# A nanobody against a beetle fatty acid-binding protein

The surface covered by this nanobody spanned a helical segment, several strands and the adjoining loops of a liver-type fatty acid-binding protein from the longhorn beetle family, Cerambycidae. It mixed aliphatic side chains with polar and charged ones. All structures and binding effects described here were computed, and none was measured.

Target sequence: MVQIGGRFQLIRNERFWEHLAALGIPEERAKVVDATKPILEVRIEGKDVTISTILDDSTVSSNFILNEEVDEKIVLNILLKSTITFNENQLKITSRGPNGETGTRIYDFTDTGIIMTLVAEDPNVPTAKRYYQRI

Starting nanobody: QVQLQESGGGLVQAGGSLRLSCAASGSDVNFNVMGWYRQAPGKLRELVAAITSGGVTNYADSVKGRFTISRDNAKNTVYLQMNSLKAEDTAVYYCNAALSYRVIKLQYWGQGTQVTVSS

A model of the two together, with the target as the first chain:
């Protein structure tokens, strides 16, 4: 039985900076982000799911309710409409922007950690993977 | 709510100059990329120039050496200095601003401003 939730240390990425750059992040910044090693924290309490990214002394958190669309704040006046689902050791977040933009974040829990898959709407944006180890 | 407002378009004689401005309002967001597109009647909208928040620029081949894009991050404003204008530069010019977050790219467009170059 794979344990769902916990804290996970990023160990490596696949095509992450390329994914960010194709989404319009300046290449230099995309590479800086790609080199960071944040901690991912996943908490599941009943239907409430909190996903937090911890880097140095900063924490960014998103709060979800399983199978319900929630507002996910990204900046002051901009929200995503996001739904998180859970099936067979996988959390999947589907998100919709204010103009119908879409994207998917997939968290596969394994014996050793999480494989995060990042999928953008535009098929020309490479799918990225981020590999986290349980700590 | 984010809104983009263009200004500076108009009628100008060939060889003349115009300066377009586009201010973003509704948030203090520092957009990853801001830029200008144009669309002439019967043609597809095409990129004219873009500039990242870090100042890296990109220009269409047809405007290189004649147009200069710049931005003021504190004012959330992008500018297009258009020199040596030609008849083929006649088009509606649209401001564009992009912000990428998670797996989603958000884009915002202005209403457009007409640039007409006469001989």
């Amino acid at each position: 039985m794979v344990q769902i939730g916990g804290r996970f240390q990023l160990i490596r990425n696949e095509r992450f900076w390329e994914h960010l750059a194709a989404l319009g992040i300046p290449e230099e910044r995309a590479k800086v982000v790609d080199a960071t090693k944040p901690i991912l924290e996943v908490r599941i309490e009943g239907k409430d799911v909190t996903i937090s990214t911890i880097l140095d002394d900063s924490t960014v958190s998103s709060n979800f309710i399983l199978n319900e669309e929630v507002d996910e704040k990204i900046v002051l006046n901009i929200l995503l409409k996001s739904t998180i689902t859970f099936n067979e050791n996988q959390l999947k977040i589907t998100s919709r922007g204010p103009n119908g933009e879409t994207g998917t974040r997939i968290y596969d829990f394994t014996d050793t950690g999480i494989i995060m898959t990042l999928v953008a709407e535009d098929p020309n944006v490479p799918t990225a993977k981020r590999y986290y180890q349980r700590i | 709510q984010v809104q983009l407002q263009e200004s500076g378009g108009g009628l100008v004689q060939a060889g003349g100059s115009l300066r377009l401005s586009c201010a973003a309002s509704g948030s203090d967001v520092n957009f990853n990329v801001m830029g200008w597109y144009r669309q002439a009647p019967g043609k597809l909208r095409e990129l004219v120039a873009a500039i990242t928040s870090g100042g890296v620029t990109n220009y269409a081949d047809s405007v290189k050496g004649r147009f200069t894009i710049s931005r003021d991050n504190a004012k959330n404003t992008v500018y297009l200095q258009m020199n040596s204008l030609k008849a083929e530069d006649t088009a509606v010019y649209y401001c564009n601003a992009a912000l990428s977050y998670r797996v989603i790219k958000l884009q915002y467009w202005g209403q457009g401003t007409q640039v007409t170059v006469s001989s």

Residues are numbered sequentially along each chain, not by an antibody scheme. Most initial contacts came from binder residues 100 to 107 in CDR3, the third complementarity-determining loop. Every edit was made in the binder, and each variant was compared with the parent sequence, the best design up to that point.

## S100H/L106F/Q107H

S100H/L106F/Q107H was predicted to bind far worse. In CDR3, S100 had hydrogen-bonded to the backbone of target L23, L106 had rested on target P98 and E101, and the backbone of Q107 had bonded to target N99. Three new rings may have crowded the loop, but the variant could not be placed reliably enough to tell.

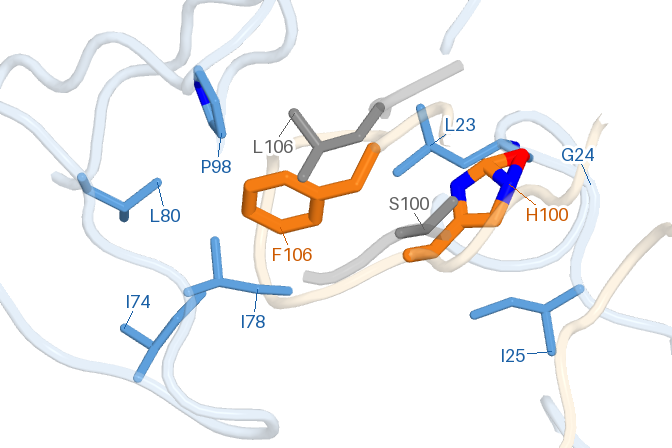
L106F and S100H near target L23, I25 and P98, with old side chains gray, new ones orange and target residues blue. Each close-up shows one of several predicted models, with close polar atoms joined by dashes; a bond that most other predictions lack is treated as absent in the text.

## R102G/Q107T/Y108G

With R102G/Q107T/Y108G, predicted affinity decreased sharply. Binder R102 had formed a salt bridge with target E72, while Y108 had only grazed target I78 and P98. Two glycines removed those side chains and probably loosened CDR3. No dependable complex emerged, leaving their effects inseparable from that of Q107T.

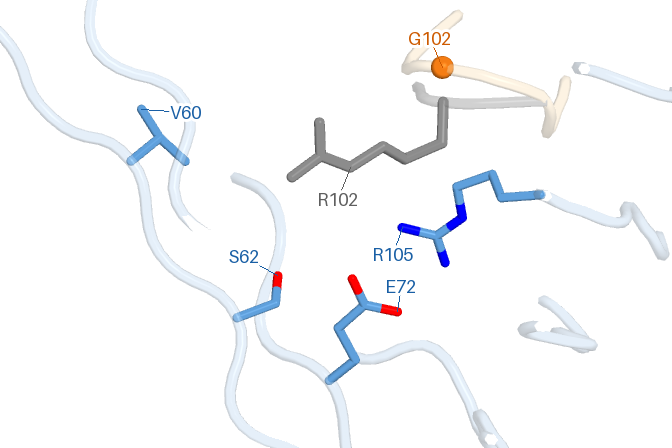
R102G with target E72 and R105.

## S27T/Y101R/V103L

S27T/Y101R/V103L underperformed badly in silico, and its binding position was uncertain. Binder Y101 had lain against target I74, a nonpolar partner with little to offer a charge. Binder V103 had packed against target G103, T104, R105, L118 and V119, where leucine might have fitted poorly. S27, in CDR1, had been peripheral.

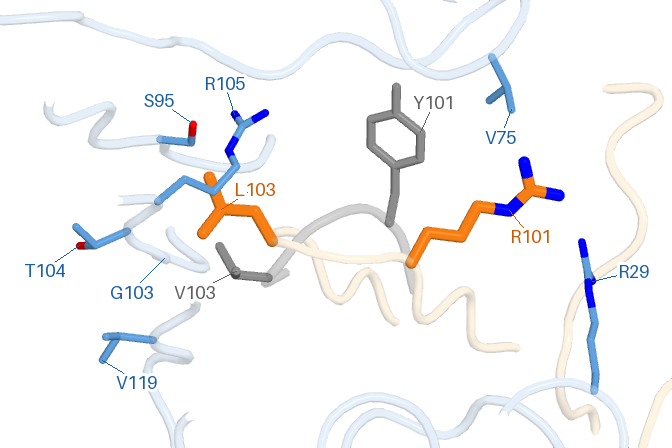
V103L and Y101R, overlaid on the earlier pose, with target V75, T104 and V119.

## G26A/S27G/T52A

G26A/S27G/T52A left predicted affinity about the same and was not retained. The two CDR1 positions went from brushing target L76 and N77 to having no persistent contact. In CDR2, alanine met target P26 as threonine had, suggesting that the hydroxyl was dispensable.

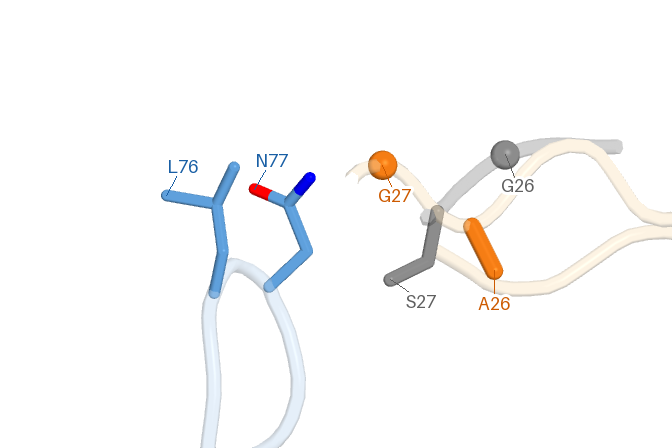
S27G and G26A beside target L76 and N77.

## R102K/V103D/L106W

The modelled interaction became much weaker with R102K/V103D/L106W. Lysine kept the charge that had paired with target E72, but aspartate put a carboxylate where valine had met target L118 and V119, and tryptophan added considerable bulk. Burying that charge could have been costly, although no trustworthy pose was available to confirm it.

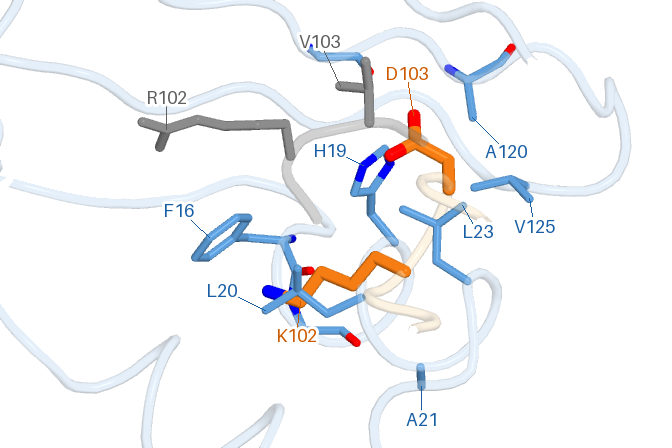
V103D and R102K, overlaid on the earlier pose, with target H19, L20, L23 and L118.

## V103S

V103S was predicted to bind better and became the parent sequence. Serine gave up valine's packing against the target strands and hydrogen-bonded to helical H19 instead. Binder Y101 also gained contact with target V75, and binder I104 with target G103. This lone edit accounted for the gain, perhaps through both the new bond and a resettling of the loop.

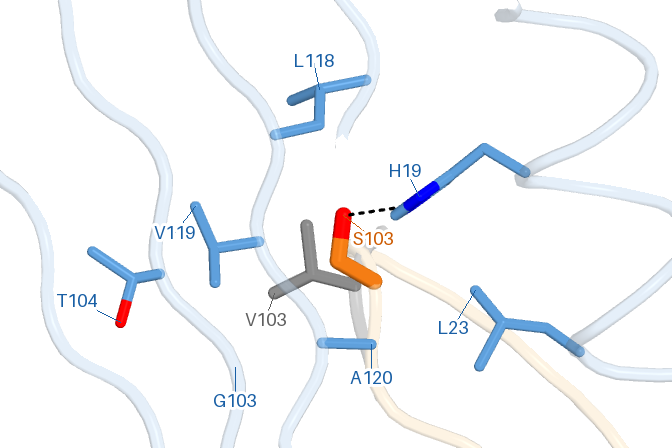
V103S with target H19, L118 and V119.

## R102I/S103A/Y108N

R102I/S103A/Y108N was expected to be a far weaker binder. Isoleucine could not reproduce the salt bridge to target E72, alanine lacked the hydroxyl that had reached target H19, and asparagine replaced a marginally engaged ring. With the pose unresolved, the cost could not be divided among them.

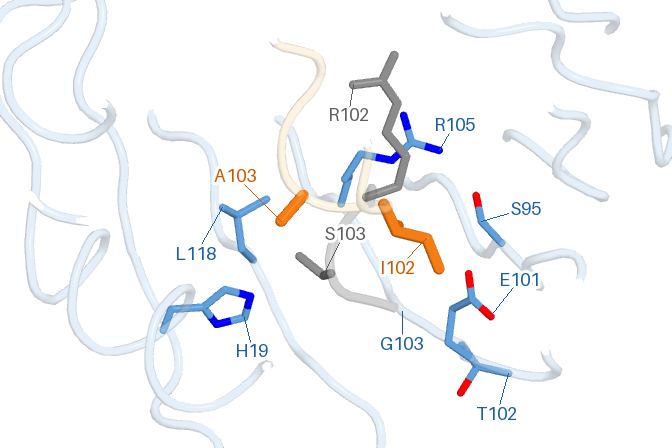
R102I and S103A with target H19, R105 and L118.

## I104L

Predicted affinity fell steeply with I104L, and no credible pose remained. Isoleucine had sat among target L80, S95, R96, E101, T102 and G103. Leucine has the same size but branches one carbon farther from the backbone, so the loss suggested sensitivity to shape, at least with the neighboring residues of this parent sequence.

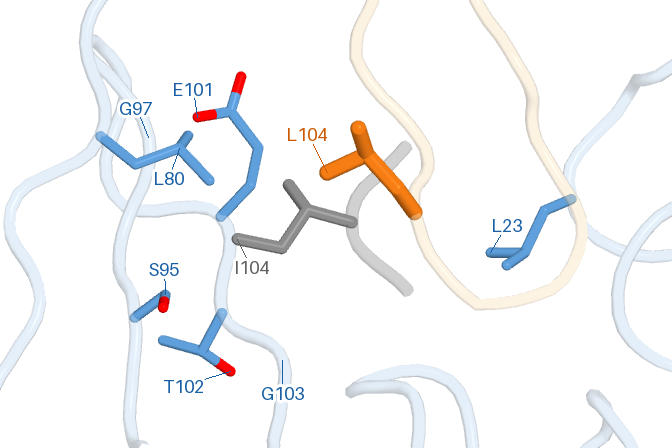
I104L, overlaid on the earlier pose, with target L80, S95 and E101 to G103.

## S100N

S100N weakened the modelled interaction. Asparagine still touched target L23 and I25 but lost serine's hydrogen bond to the L23 backbone. Binder K105 also left target L23, and binder L106 left target E101. The larger side chain may have pushed the loop out of its close fit.

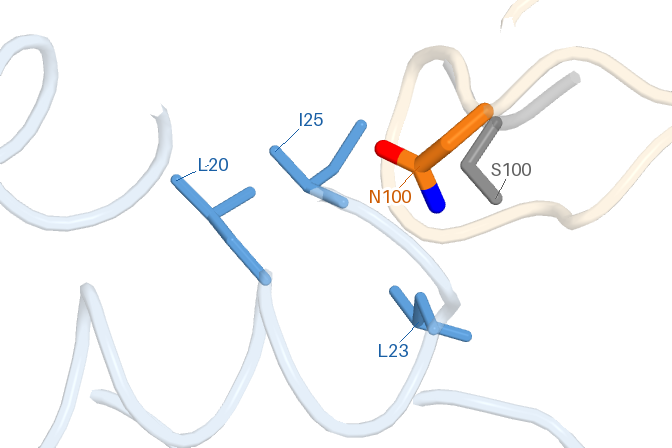
S100N with target L20, L23 and I25.

## K105R

K105R made no appreciable difference in silico and was not kept. Arginine preserved lysine's packing on target L23 and added a hydrogen bond to that residue's backbone. An extra polar contact need not help, since its partners must give up bonds to water.

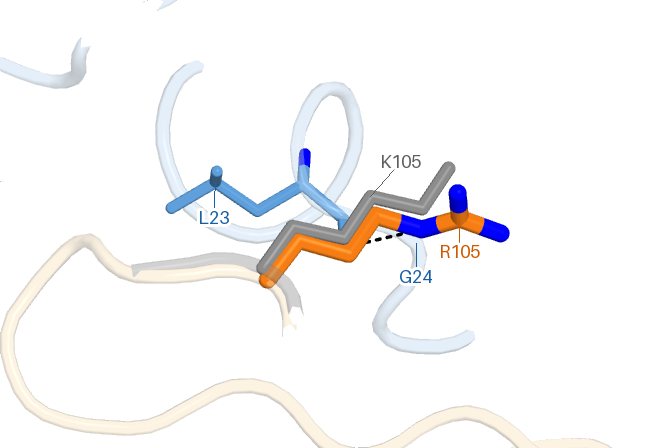
K105R beside target L23 and G24.

## G26L/Y101N/I104F

G26L/Y101N/I104F was predicted to bind much worse and had no well-defined position on the target. In the parent sequence, the backbone of G26 had bonded to target N77, and Y101 had covered target I74 and V75. Asparagine offered less nonpolar surface, while phenylalanine may have been too large for the I104 site.

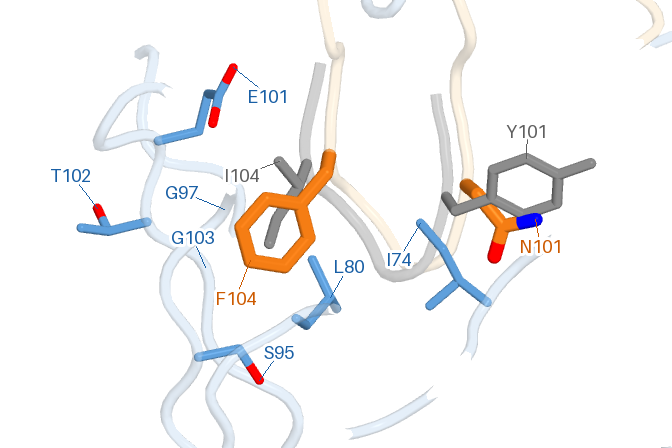
I104F and Y101N with target I74, L80 and G103.

## V29D/S103A/Y108D

A large decrease in predicted affinity followed V29D/S103A/Y108D. Aspartates replaced binder V29, which had leaned on target V75, and Y108, near target I78 and P98. Alanine again removed the hydroxyl that bonded to target H19. Charges beside nonpolar residues were a plausible liability, but the model gave no reliable complex.

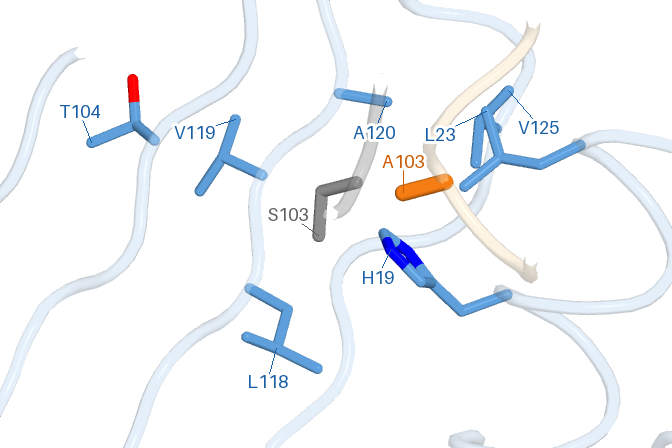
S103A, overlaid on the earlier pose, with target H19, L118 and V119.

## S103P/Y108W

S103P/Y108W outperformed the parent sequence in silico, and both edits were carried forward. Proline surrendered the bond to target H19 but packed against target G103 to R105 and L118 to A120; its ring may also have stiffened CDR3. Tryptophan turned a glancing contact with target I78 and P98 into firm packing.

Binder R102 meanwhile lost its salt bridge to target E72 and met helical F16 and L20, so that ion pair was evidently not essential. Neither edit was tested alone.

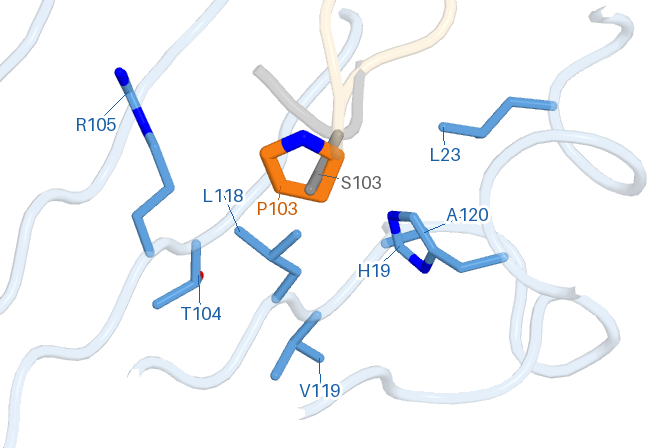
S103P with target H19, T104 and L118 to A120.

## A98I/S100G/K105R

The modelled interaction grew stronger with A98I/S100G/K105R, which became the parent sequence. Binder R105 bonded to the backbone of target A22, kept contact with L23 and formed a salt bridge with D122. I98 just reached target L23, and G100 lost serine's hydrogen bond.

Binder N32 and V33 gained contacts with the target loop at G24, possibly because glycine allowed a closer approach. K105R alone had been neutral in an earlier background, so it could not simply be credited here.

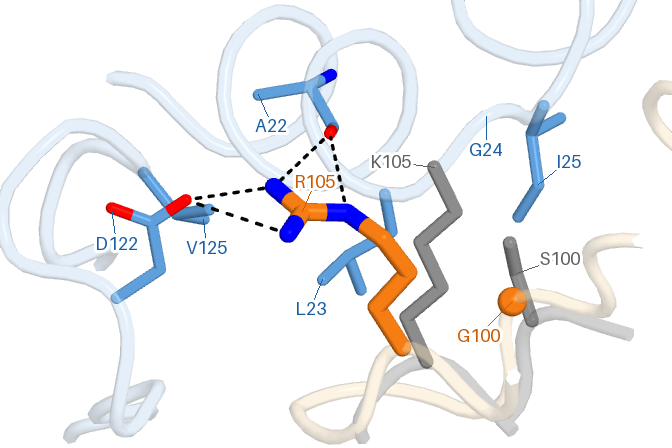
K105R and S100G with target A22 to I25 and D122.

## Y101V/R102Y/I104L

Predicted affinity increased with Y101V/R102Y/I104L, and all three edits were kept. Binder R102 had lain close to the like charge of target R130. Tyrosine hydrogen-bonded to that arginine and packed against target F16, L20 and L118, plausibly replacing repulsion with a good chemical match. Binder V101 held target I74 but no longer reached L80, which binder L106 now touched.

Binder L104 kept isoleucine's partners and added target R96. The edit that had been so damaging alone was thus accommodated, presumably because the surrounding loop had changed.

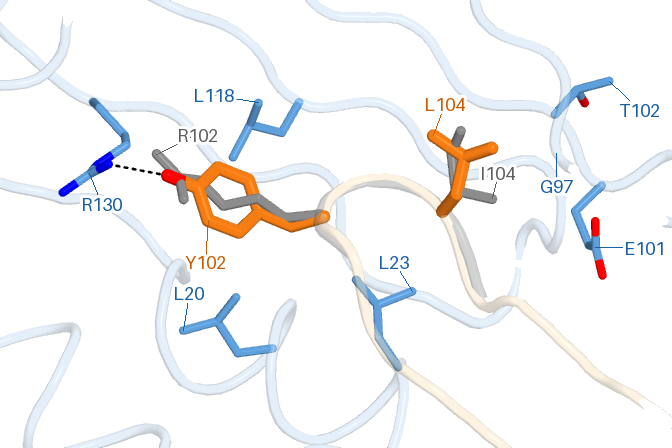
I104L and R102Y with target L20, E101, L118 and R130.

## V29L/N32S/S53N

V29L/N32S/S53N was expected to be a weaker binder. In CDR1, leucine traded target V75 for L76 while keeping I78, and the shorter serine barely reached target G24 and I25, against which N32 had packed. Position 53 in CDR2 still only skimmed target P26. Binder T52 gained contact with that proline, but L106 lost target L80. Looser packing may explain the decline.

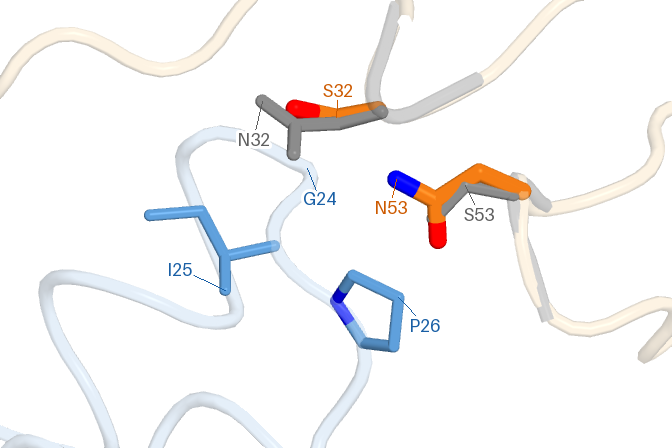
N32S and S53N beside target G24, I25 and P26.

## V29S/Y102G/Q107I

V29S/Y102G/Q107I underperformed by a wide margin in silico, with no convincing pose. Glycine removed the ring that had joined target F16, L20, L118 and R130, and serine reduced the nonpolar surface facing target V75 and I78. Binder Q107 had bonded to target N99 and E101 through its backbone, making the effect of isoleucine harder to infer.

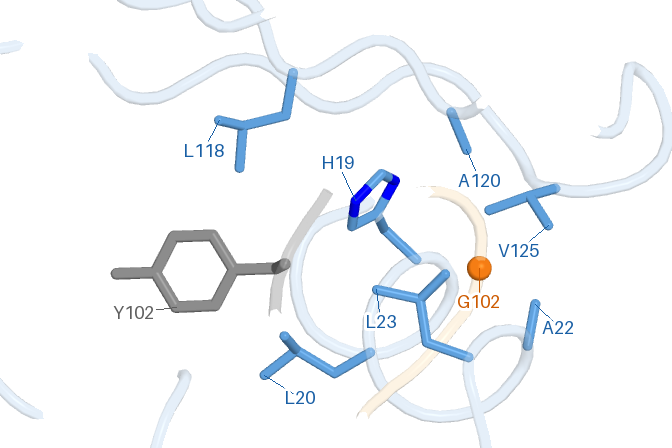
Y102G, overlaid on the earlier pose, with target L20, L23 and L118.

## The resulting design

The best design overall came from the Y101V/R102Y/I104L variant. It had a confidently modelled interface and was predicted to bind far better than the starting nanobody. Its net edits, all in CDR3, were A98I/S100G/Y101V/R102Y/V103P/I104L/K105R/Y108W.

Final sequence: QVQLQESGGGLVQAGGSLRLSCAASGSDVNFNVMGWYRQAPGKLRELVAAITSGGVTNYADSVKGRFTISRDNAKNTVYLQMNSLKAEDTAVYYCNAILGVYPLRLQWWGQGTQVTVSS

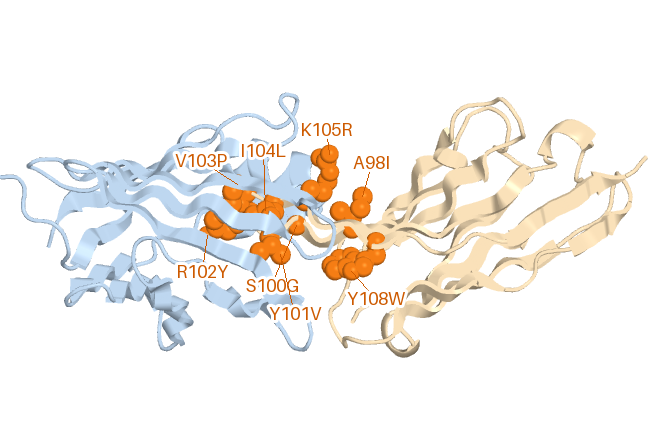
The whole final complex, with the target pale blue, the binder pale orange and side chains that differ from the start shown as orange spheres.

## What the predictions favor

The predictions favor an interface carried by binder positions 102 to 106. Position 102 suits an aromatic ring against target F16, L20 and L118, with a hydroxyl for R130. Position 103 suits a compact residue, either proline against the strands or serine bonding to target H19. Positions 104 and 106 take aliphatic side chains near target L80, with the choice of isoleucine or leucine at 104 depending on its neighbors. Arginine at binder 105 can link target A22 and D122.

Around this core, the models favor a small residue at binder 100, nonpolar contacts from V29, V101 and W108 to target I74, V75 and I78, and N32 against the target loop at G24. Binder Q107 supplies backbone bonds to target N99 and E101.

The predictions argue against asparagine at binder 100. Less certainly, because these edits came in groups, they discourage glycine at 102, aromatic bulk at 104 or 106, and new charges facing the target's nonpolar patches.